Biochemist: The target is an HTH luxR-type domain-containing protein from Bacteroides.

Target sequence: MDTYNENWCSCLLFRNKQLTKELKRFEDVSALSVSSSQMLALSQLLKLHLAPAYGVIRSEYEWQNLFAVIDLLYGGNWLPADLKSTHLSMQELKLCYLVRAHLTNKTIALLFNITPRSVLKSKQRIKAKLSLSGTDSFDEYIQQH

Starting minibinder sequence: SESDERIWKIFVRLANKFGIPIEEDDEDLKDEKEEFLSRARKIVDENDDEGLLEEIASLFLKYLKLIKKKKQ

A model of the two together, with the target as the first chain:
């Protein structure tokens, strides 16, 4: 029976047994385990940086894995728990994570199929929820915590 | 480019999470950085979505192994 952890390992076994062995060795030696779905999300993140397009992230499941990869790379718990519980829309939460991953306004607009001005308006609304002053940078706040 | 630097930063962060301590501006890794970025751009240019995922995963694992060995 297939398991969640075997999807990427199975693909790599078909194409490169040595790389599969090295991935497992890294996982065994480190405190870190990366699932095949997280490897997919990492590849999607790289595509967003190199060749952004609408539709790169295809489902809410893929979005959740992208959140997990961004937490892995940049550290989790950077948003106050009460902000997550104080009614950020899912779209606003996605925007915060994309900013955390250092994606540009242009890329975020493409991914959401909206205008860059709409991205800026969303950032201003979230910035107000964070109680940041007009001179504080939303992007720096998200990226530095 | 800015995209190239952001991709390298992601790789460096992943390497550190796997216990390979490197920095973004490590001069010993200049050639590896350029080769990694060149290969990443080629993979994105040459592959559809399904091939892209496998090739990027292979690229990351290749360079994690290479740099781990170099830093031993």
């Amino acid at each position: 029976m297939d398991t969640y952890n075997e999807n990427w390992c199975s693909c790599l076994l078909f194409r490169n047994k040595q790389l599969t062995k090295e991935l497992k060795r890294f996982e065994d030696v480190s405190a870190l385990s990366v699932s095949s779905s997280q490897m997919l999300a990492l590849s999607q993140l790289l595509k967003l940086h190199l060749a952004p397009a609408y539709g790169v992230i295809r489902s809410e499941y893929e979005w959740q894995n992208l959140f997990a990869v961004i937490d892995l790379l940049y550290g989790g718990n950077w948003l106050p728990a009460d902000l997550k519980s104080t009614h950020l829309s899912m779209q606003e939460l996605k925007l915060c994570y994309l900013v955390r991953a250092h994606l540009t306004n242009k890329t975020i607009a493409l991914l959401f199929n909206i205008t860059p001005r709409s991205v800026l308006k969303s950032k201003q609304r979230i910035k107000a929820k964070l109680s940041l002053s007009g001179t504080d940078s939303f992007d720096e706040y998200i990226q530095q915590h | 480019s800015e995209s190239d630097e952001r991709i390298w930063k992601i790789f460096v962060r992943l390497a550190n999470k796997f216990g390979i301590p490197i920095e973004e501006d490590d001069e010993d890794l200049k050639d590896e950085k350029e080769e990694f970025l060149s290969r990443a751009r080629k993979i994105v240019d040459e592959n559809d979505d399904e091939g892209l995922l496998e090739e990027i995963a292979s690229l990351f694992l290749k360079y994690l192994k290479l740099i781990k060995k170099k830093k031993q």

Structural biologist: All the structures and binding outcomes here are computed predictions, with no measurements behind them.

Biochemist: The first trial puts phenylalanine in place of the binder's Arg13, in helix 1, and tryptophan in place of Glu54, in helix 3. What happens?

Structural biologist: Predicted affinity falls sharply. In the parent, meaning the best design so far, Arg13 hydrogen-bonds to the backbone of target Leu73, and Glu54 forms a salt bridge with target Arg15. The aromatic replacements give up both charges, but the variant cannot be placed reliably, and neither swap can be blamed alone.

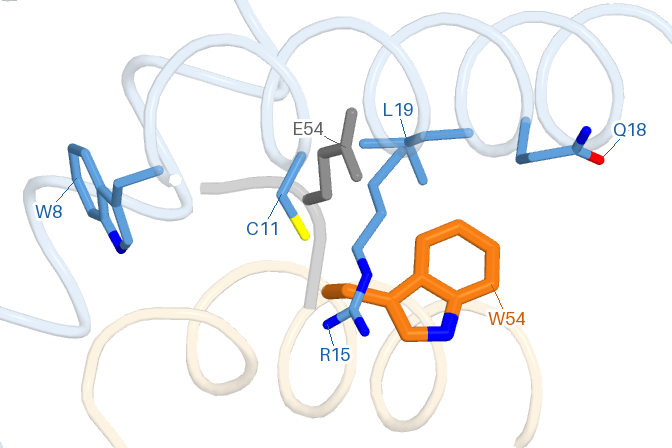
Tryptophan in place of Glu54, with the old side chain gray, the new one orange, and target residues including Trp8, Arg15 and Leu19 blue. Here and below, any dashes link polar atoms that lie close in one sampled model; the discussion ignores those that don't recur across predictions.

Biochemist: What about glutamine in place of Ile10, in helix 1?

Structural biologist: That is expected to hurt badly. Ile10 rests against target Leu45, Leu46 and His49, and with glutamine the binding arrangement becomes uncertain. A polar amide probably suits this greasy patch poorly.

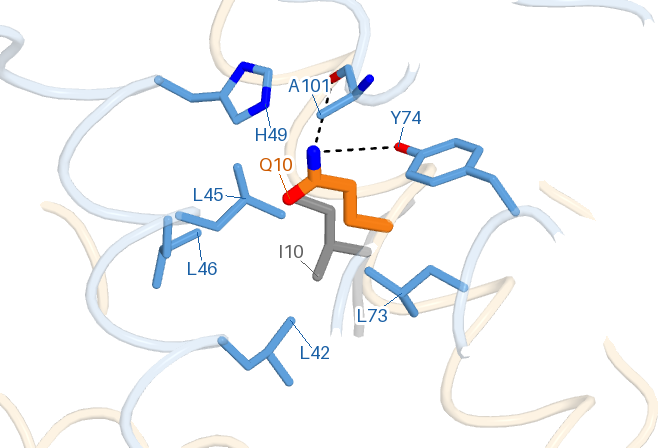
Glutamine in place of Ile10, with target Leu45, Leu46 and His49.

Biochemist: And lysine in place of Ile7 with valine in place of Arg13, both in helix 1?

Structural biologist: The design is far less likely to bind, by the model, and has no dependable position on the target. Ile7 normally meets target Leu46, His49 and Leu50. Burying a charge there could be costly, as could losing Arg13's hydrogen bond, but this trial cannot separate them.

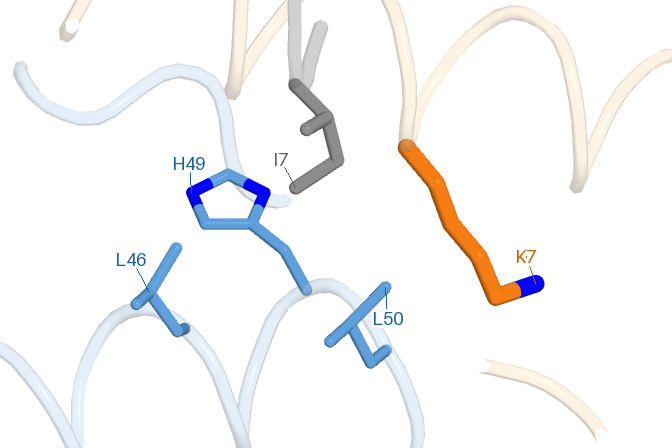
Lysine in place of Ile7, with target Leu46, His49 and Leu50.

Biochemist: Further along that helix, how does glutamate in place of Leu14 fare?

Structural biologist: Predicted affinity drops steeply. Leu14 touches target Leu73, and no trustworthy complex emerges with glutamate. The likely difficulty is putting a negative charge against a hydrophobic surface.

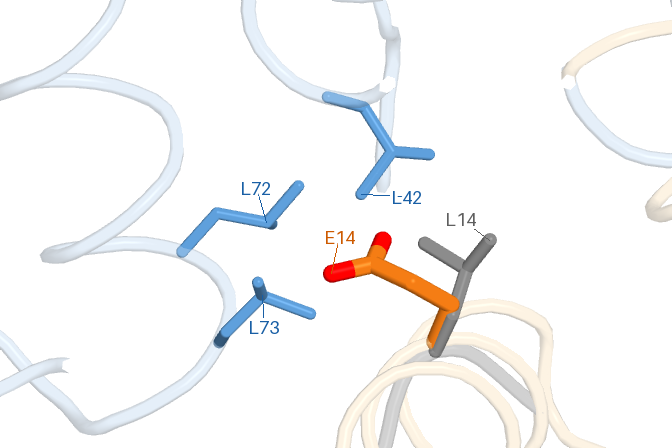
Glutamate in place of Leu14, overlaid on the parent's pose, with target Leu42, Leu72 and Leu73.

Biochemist: In helix 3, what does leucine in place of Lys65 do?

Structural biologist: It is expected to hurt a great deal. Lys65 lies against target Glu22, an acidic neighbour that may suit leucine poorly. The variant's placement is too uncertain to confirm that explanation.

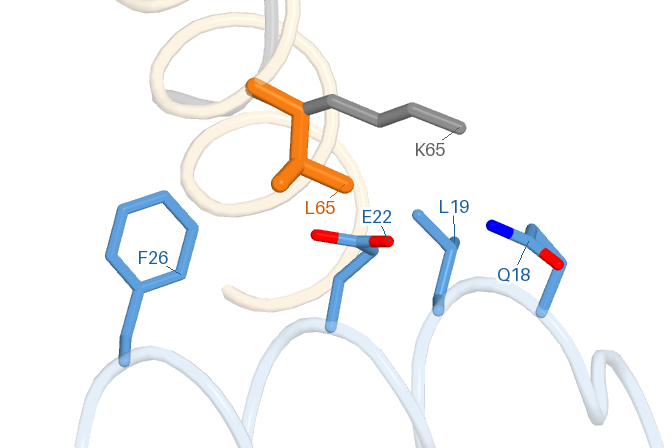
Leucine in place of Lys65, overlaid on the parent's pose, with target Glu22 and Phe26.

Biochemist: Suppose helix 3 takes lysine in place of Ala57 and asparagine in place of Ser58?

Structural biologist: Predicted affinity stays about level, so the parent stands. Lys57 reaches target Met39, which alanine only grazes, while Asn58 loses serine's faint touch on target Leu19. The binder also shifts, taking its Phe18 and Ile20 off target Phe26, so gains and losses may cancel.

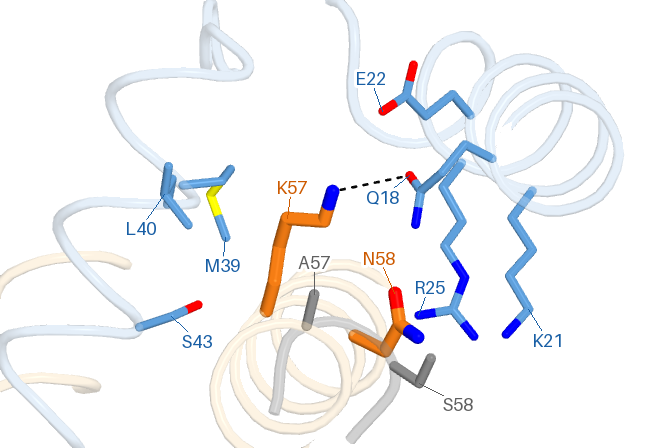
Lysine in place of Ala57 and asparagine in place of Ser58, with target Glu22, Met39 and Ser43.

Biochemist: Near that helix's end, what about valine in place of Leu64 and methionine in place of Lys68?

Structural biologist: By the model, binding becomes much less likely. Both original residues lean on target Phe26, and the variant finds no convincing fit. Poorer coverage of that ring is plausible, though either swap could be responsible.

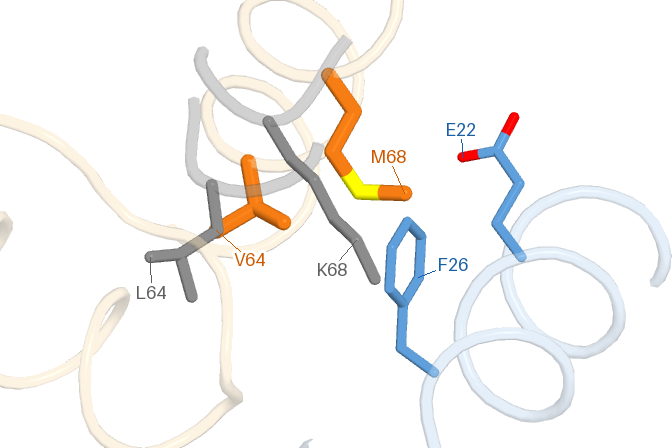
Valine in place of Leu64 and methionine in place of Lys68, with target Glu22 and Phe26.

Biochemist: Back in helix 1, what comes of valine in place of Ile7?

Structural biologist: Predicted affinity rises sharply, and this becomes the parent. Valine keeps isoleucine's contacts with target Leu46, His49 and Leu50. In binder helix 2, Arg41 gains a hydrogen bond to the backbone of target Leu50, although binder Asp49 loses its salt bridge to target Lys47. A smaller side chain that is still hydrophobic may let the neighbouring helix settle closer.

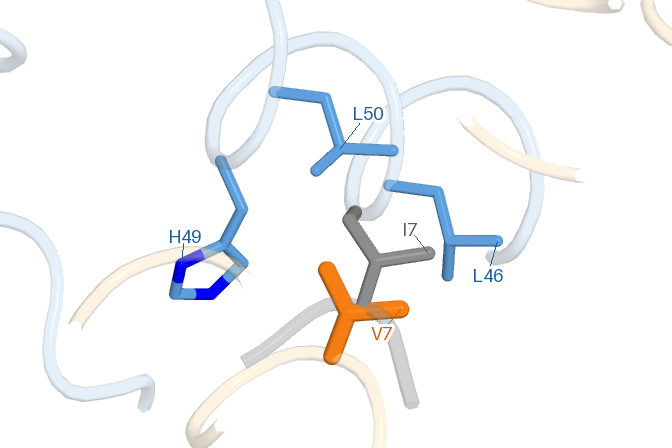
Valine in place of Ile7, with target Leu46, His49 and Leu50.

Biochemist: With Val7 carried forward, how about isoleucine in place of Phe18, in helix 1?

Structural biologist: The predicted difference is negligible, and the swap is not kept. Phe18 touches target Leu32 in this parent, and isoleucine holds that contact while adding target Phe26. Either hydrophobic shape seems acceptable.

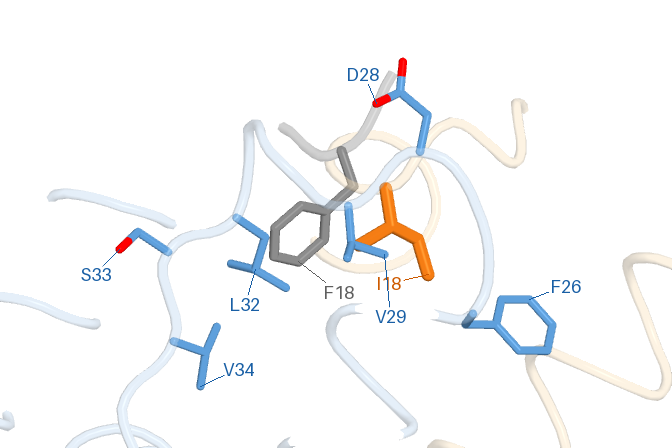
Isoleucine in place of Phe18, with target Phe26, Leu32 and Val34.

Biochemist: What about alanine in place of Leu52 together with asparagine in place of Phe60, in helix 3?

Structural biologist: The pair is expected to help, and both swaps enter the parent. Ala52 retains leucine's contact with target Lys47 but not Ser43. Asn60 only skims target Met39, Leu42 and Leu46, whereas phenylalanine sits against both leucines. Elsewhere, binder Leu14 reaches target Leu42, and binder Asp49 regains its salt bridge. The thinner local contacts do not explain the gain. Removing bulk may improve the surrounding fit, but neither swap earns the credit alone.

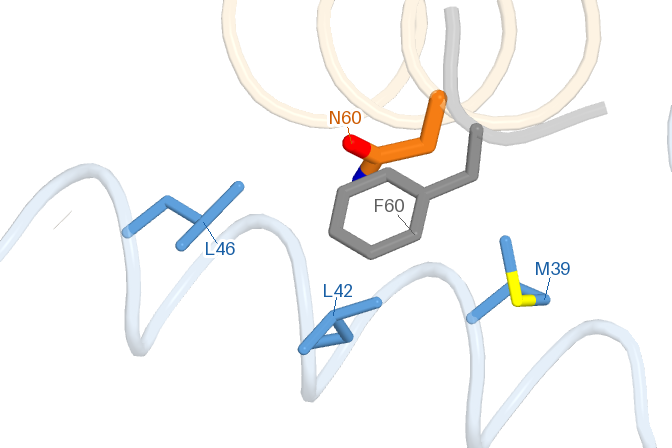
Asparagine in place of Phe60, with target Met39, Leu42 and Leu46.

Biochemist: How does tyrosine in place of Lys65, in helix 3, compare?

Structural biologist: It is about as likely to bind, by the model, so lysine stays. Here Lys65 forms a salt bridge with target Glu22 and touches Phe26, but sits near the target's positive Arg25. Tyrosine merely brushes Phe26, perhaps shedding an attraction and a repulsion together. The charge is dispensable in this parent, so its loss may not explain the earlier leucine result.

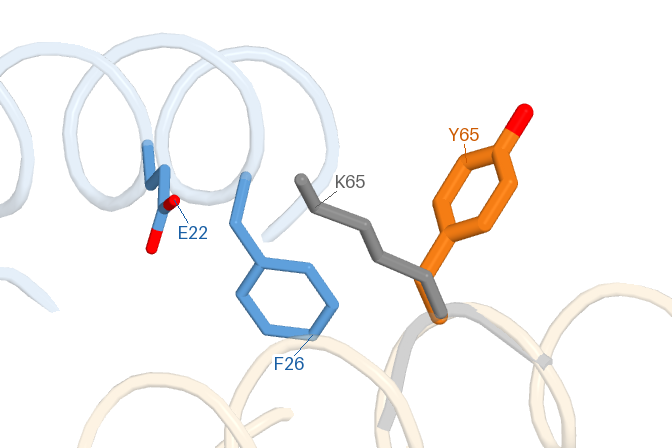
Tyrosine in place of Lys65, with target Glu22 and Phe26.

Biochemist: And threonine in place of Leu53, earlier in that helix?

Structural biologist: Predicted affinity hardly moves, and leucine remains. Both residues contact target Ser43 and Gln44, with threonine adding Leu40. A backbone hydrogen bond to Ser43 also survives, which may explain the tolerance.

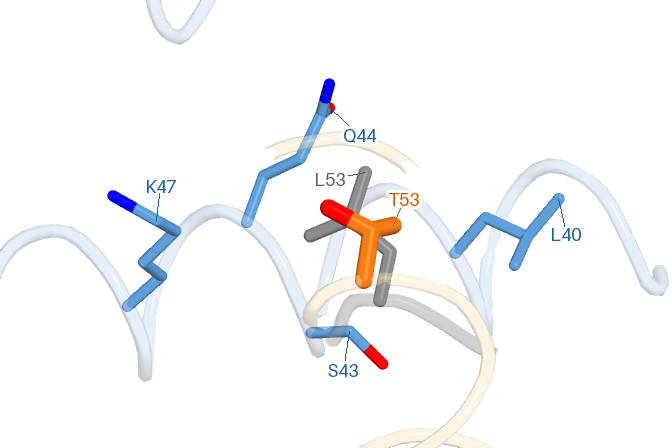
Threonine in place of Leu53, with target Leu40, Ser43, Gln44 and Lys47.

Biochemist: What follows from lysine in place of Leu61 and glycine in place of Leu64, also in helix 3?

Structural biologist: A large fall in predicted affinity. Leu61 nestles against target Glu22, Leu23 and Met39, and Leu64 against target Phe26. Neither replacement holds a lasting contact, and the binder adopts a different pose. Lost hydrophobic surface is a likely cause, and glycine can also loosen a helix, but the effects are entangled.

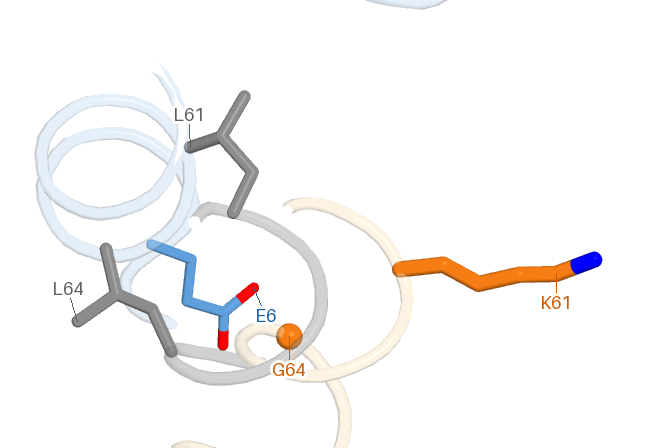
Lysine in place of Leu61 and glycine in place of Leu64, with the parent overlaid on the variant's pose and target Glu6 drawn.

Biochemist: In helix 1, what about valine in place of Asp4 and tryptophan in place of Ile10?

Structural biologist: Together they are expected to hurt severely. Asp4 only grazes target Leu50, and valine has no regular partner. Trp10 keeps isoleucine's contacts with target Leu45 and Leu46 and adds Leu42, His49 and Leu73, while binder Glu50 and Glu54 lose touch with target Trp8 and Arg15, respectively. The large ring may disturb the overall fit despite touching more, though valine could contribute.

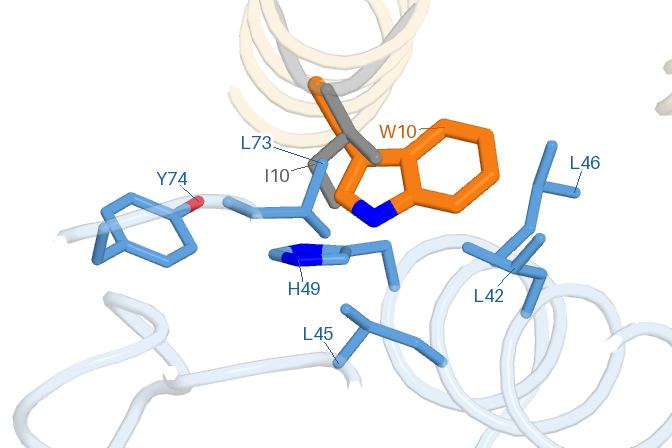
Tryptophan in place of Ile10, with target Leu42, Leu45, Leu46, His49 and Leu73.

Biochemist: One helical turn along, what does phenylalanine in place of Leu14 do?

Structural biologist: The design is more likely to bind, by the model, and becomes the parent. Leucine touches target Leu42, whereas phenylalanine spans target Val34, Leu42 and Leu73. Binder Arg6 also gains a hydrogen bond to target His102, though binder Lys17 loses one to the backbone of target Leu72. The ring probably fills a hydrophobic hollow more fully, which also fits glutamate's poor showing here.

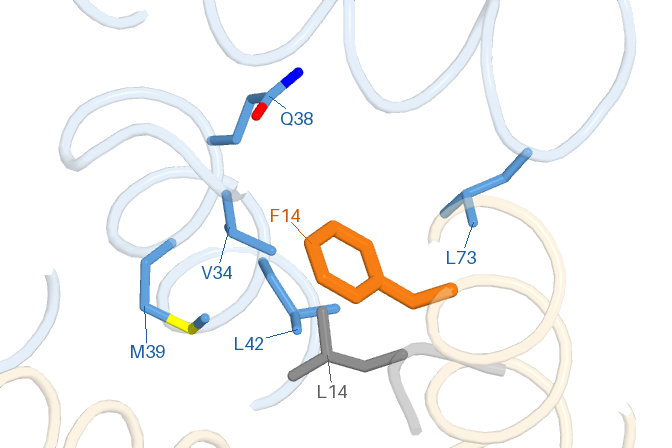
Phenylalanine in place of Leu14, with target Val34, Leu42 and Leu73.

Biochemist: What about asparagine in place of Ser58 on its own, in helix 3?

Structural biologist: No real change is expected, and serine stays. Neither residue engages the target consistently. Nearby contacts rearrange, with binder Lys65 gaining a salt bridge to target Asp28 and binder Leu61 leaving target Phe26, to no net advantage.

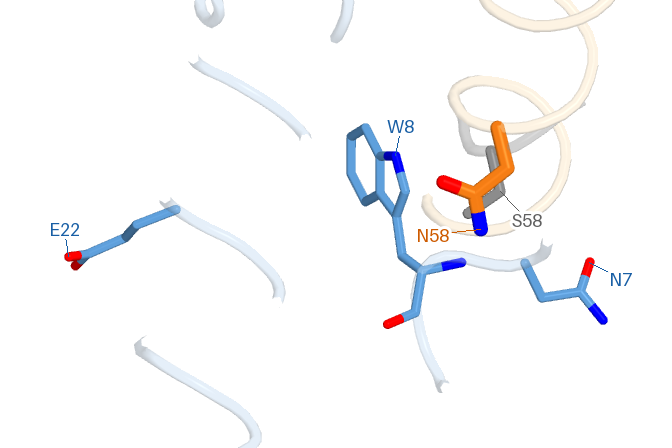
Asparagine in place of Ser58, with target Asn7, Trp8 and Glu22.

Biochemist: And tyrosine in place of Arg6, in helix 1?

Structural biologist: Predicted affinity holds steady, so the parent is unchanged. Like arginine, tyrosine lies against target His49 and His102 and hydrogen-bonds to the latter. Reach and a polar tip may matter more than charge.

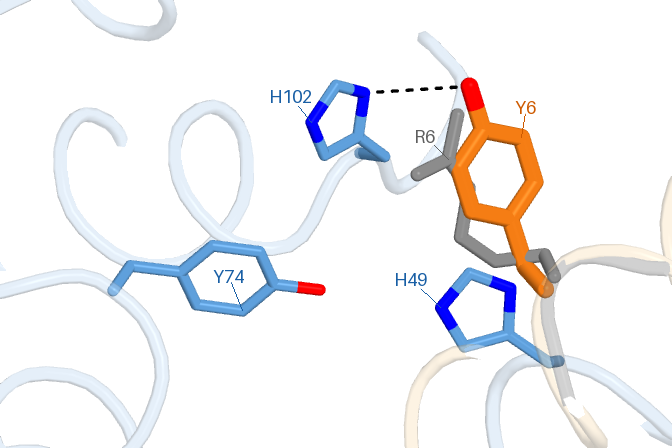
Tyrosine in place of Arg6, with target His49, Tyr74 and His102.

Biochemist: Near the start of that helix, how does glutamate in place of Asp4 fare?

Structural biologist: It is expected neither to help nor to hurt, and is not adopted. Both acids make only glancing contact with target Leu50, so the extra length seems to offer nothing.

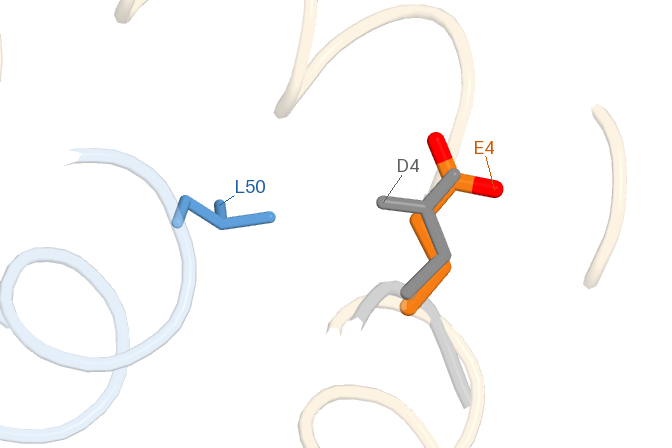
Glutamate in place of Asp4, with target Leu50.

Biochemist: What happens with threonine in place of Asp49, in helix 3?

Structural biologist: Binding is about equally likely, by the model, and aspartate stays. Threonine trades the salt bridge with target Lys47 for contact with target Val56. That nonpolar touch may offset the lost charge pairing.

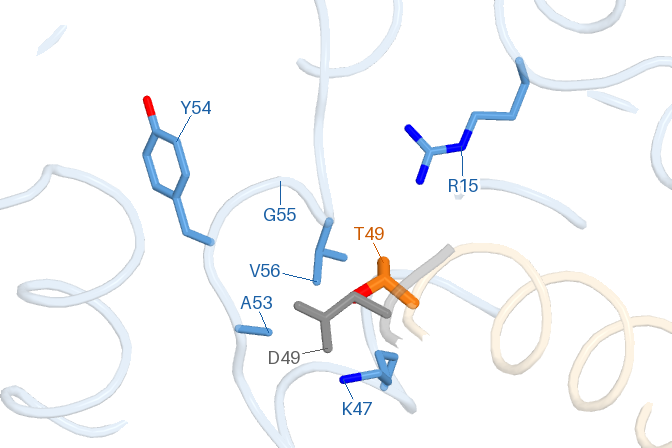
Threonine in place of Asp49, with target Lys47 and Val56.

Biochemist: Which design comes out best overall?

Structural biologist: The one with valine in place of Ile7, phenylalanine in place of Leu14, alanine in place of Leu52 and asparagine in place of Phe60. Its predicted affinity is far above the starting design's, and its interface is modelled with confidence.

Its sequence: SESDERVWKIFVRFANKFGIPIEEDDEDLKDEKEEFLSRARKIVDENDDEGALEEIASLNLKYLKLIKKKKQ

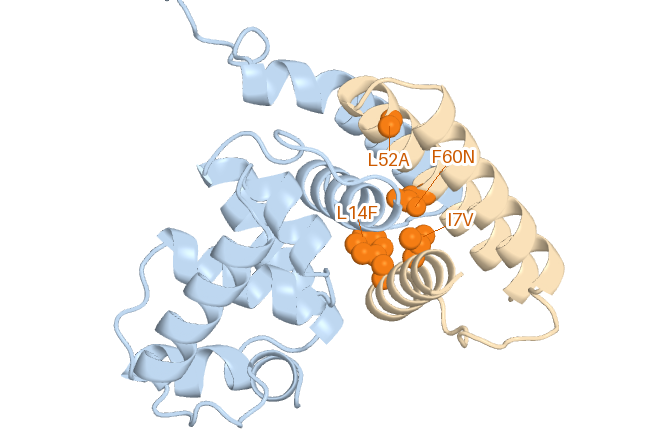
The whole final complex, with the target pale blue, the binder pale orange and the side chains that differ from the start as orange spheres.

Biochemist: So what does this target want from a binder?

Structural biologist: The predictions favor well-sized hydrophobic side chains on binder helix 1, facing the target's Leu42, Leu45, Leu46, Leu50 and Leu73. That means a small valine at position 7, isoleucine at 10 and a larger phenylalanine at 14. Around them, binder Ser3, Arg13 and Arg41 hydrogen-bond to the target's backbone.

On helix 3, they favor the smaller Ala52 and Asn60 as a pair, and keeping Leu61 and Leu64 against the patch formed by target Leu23, Phe26, Leu32 and Met39. Binder positions 6, 18, 49, 53 and 58 tolerate the alternatives tried.

They argue against glutamine at 10, an acid at 14 and leucine at 65. On the less direct evidence of paired swaps, they also discourage a charge at 7, great bulk at 10, giving up Arg13, and removing the leucines at 61 and 64.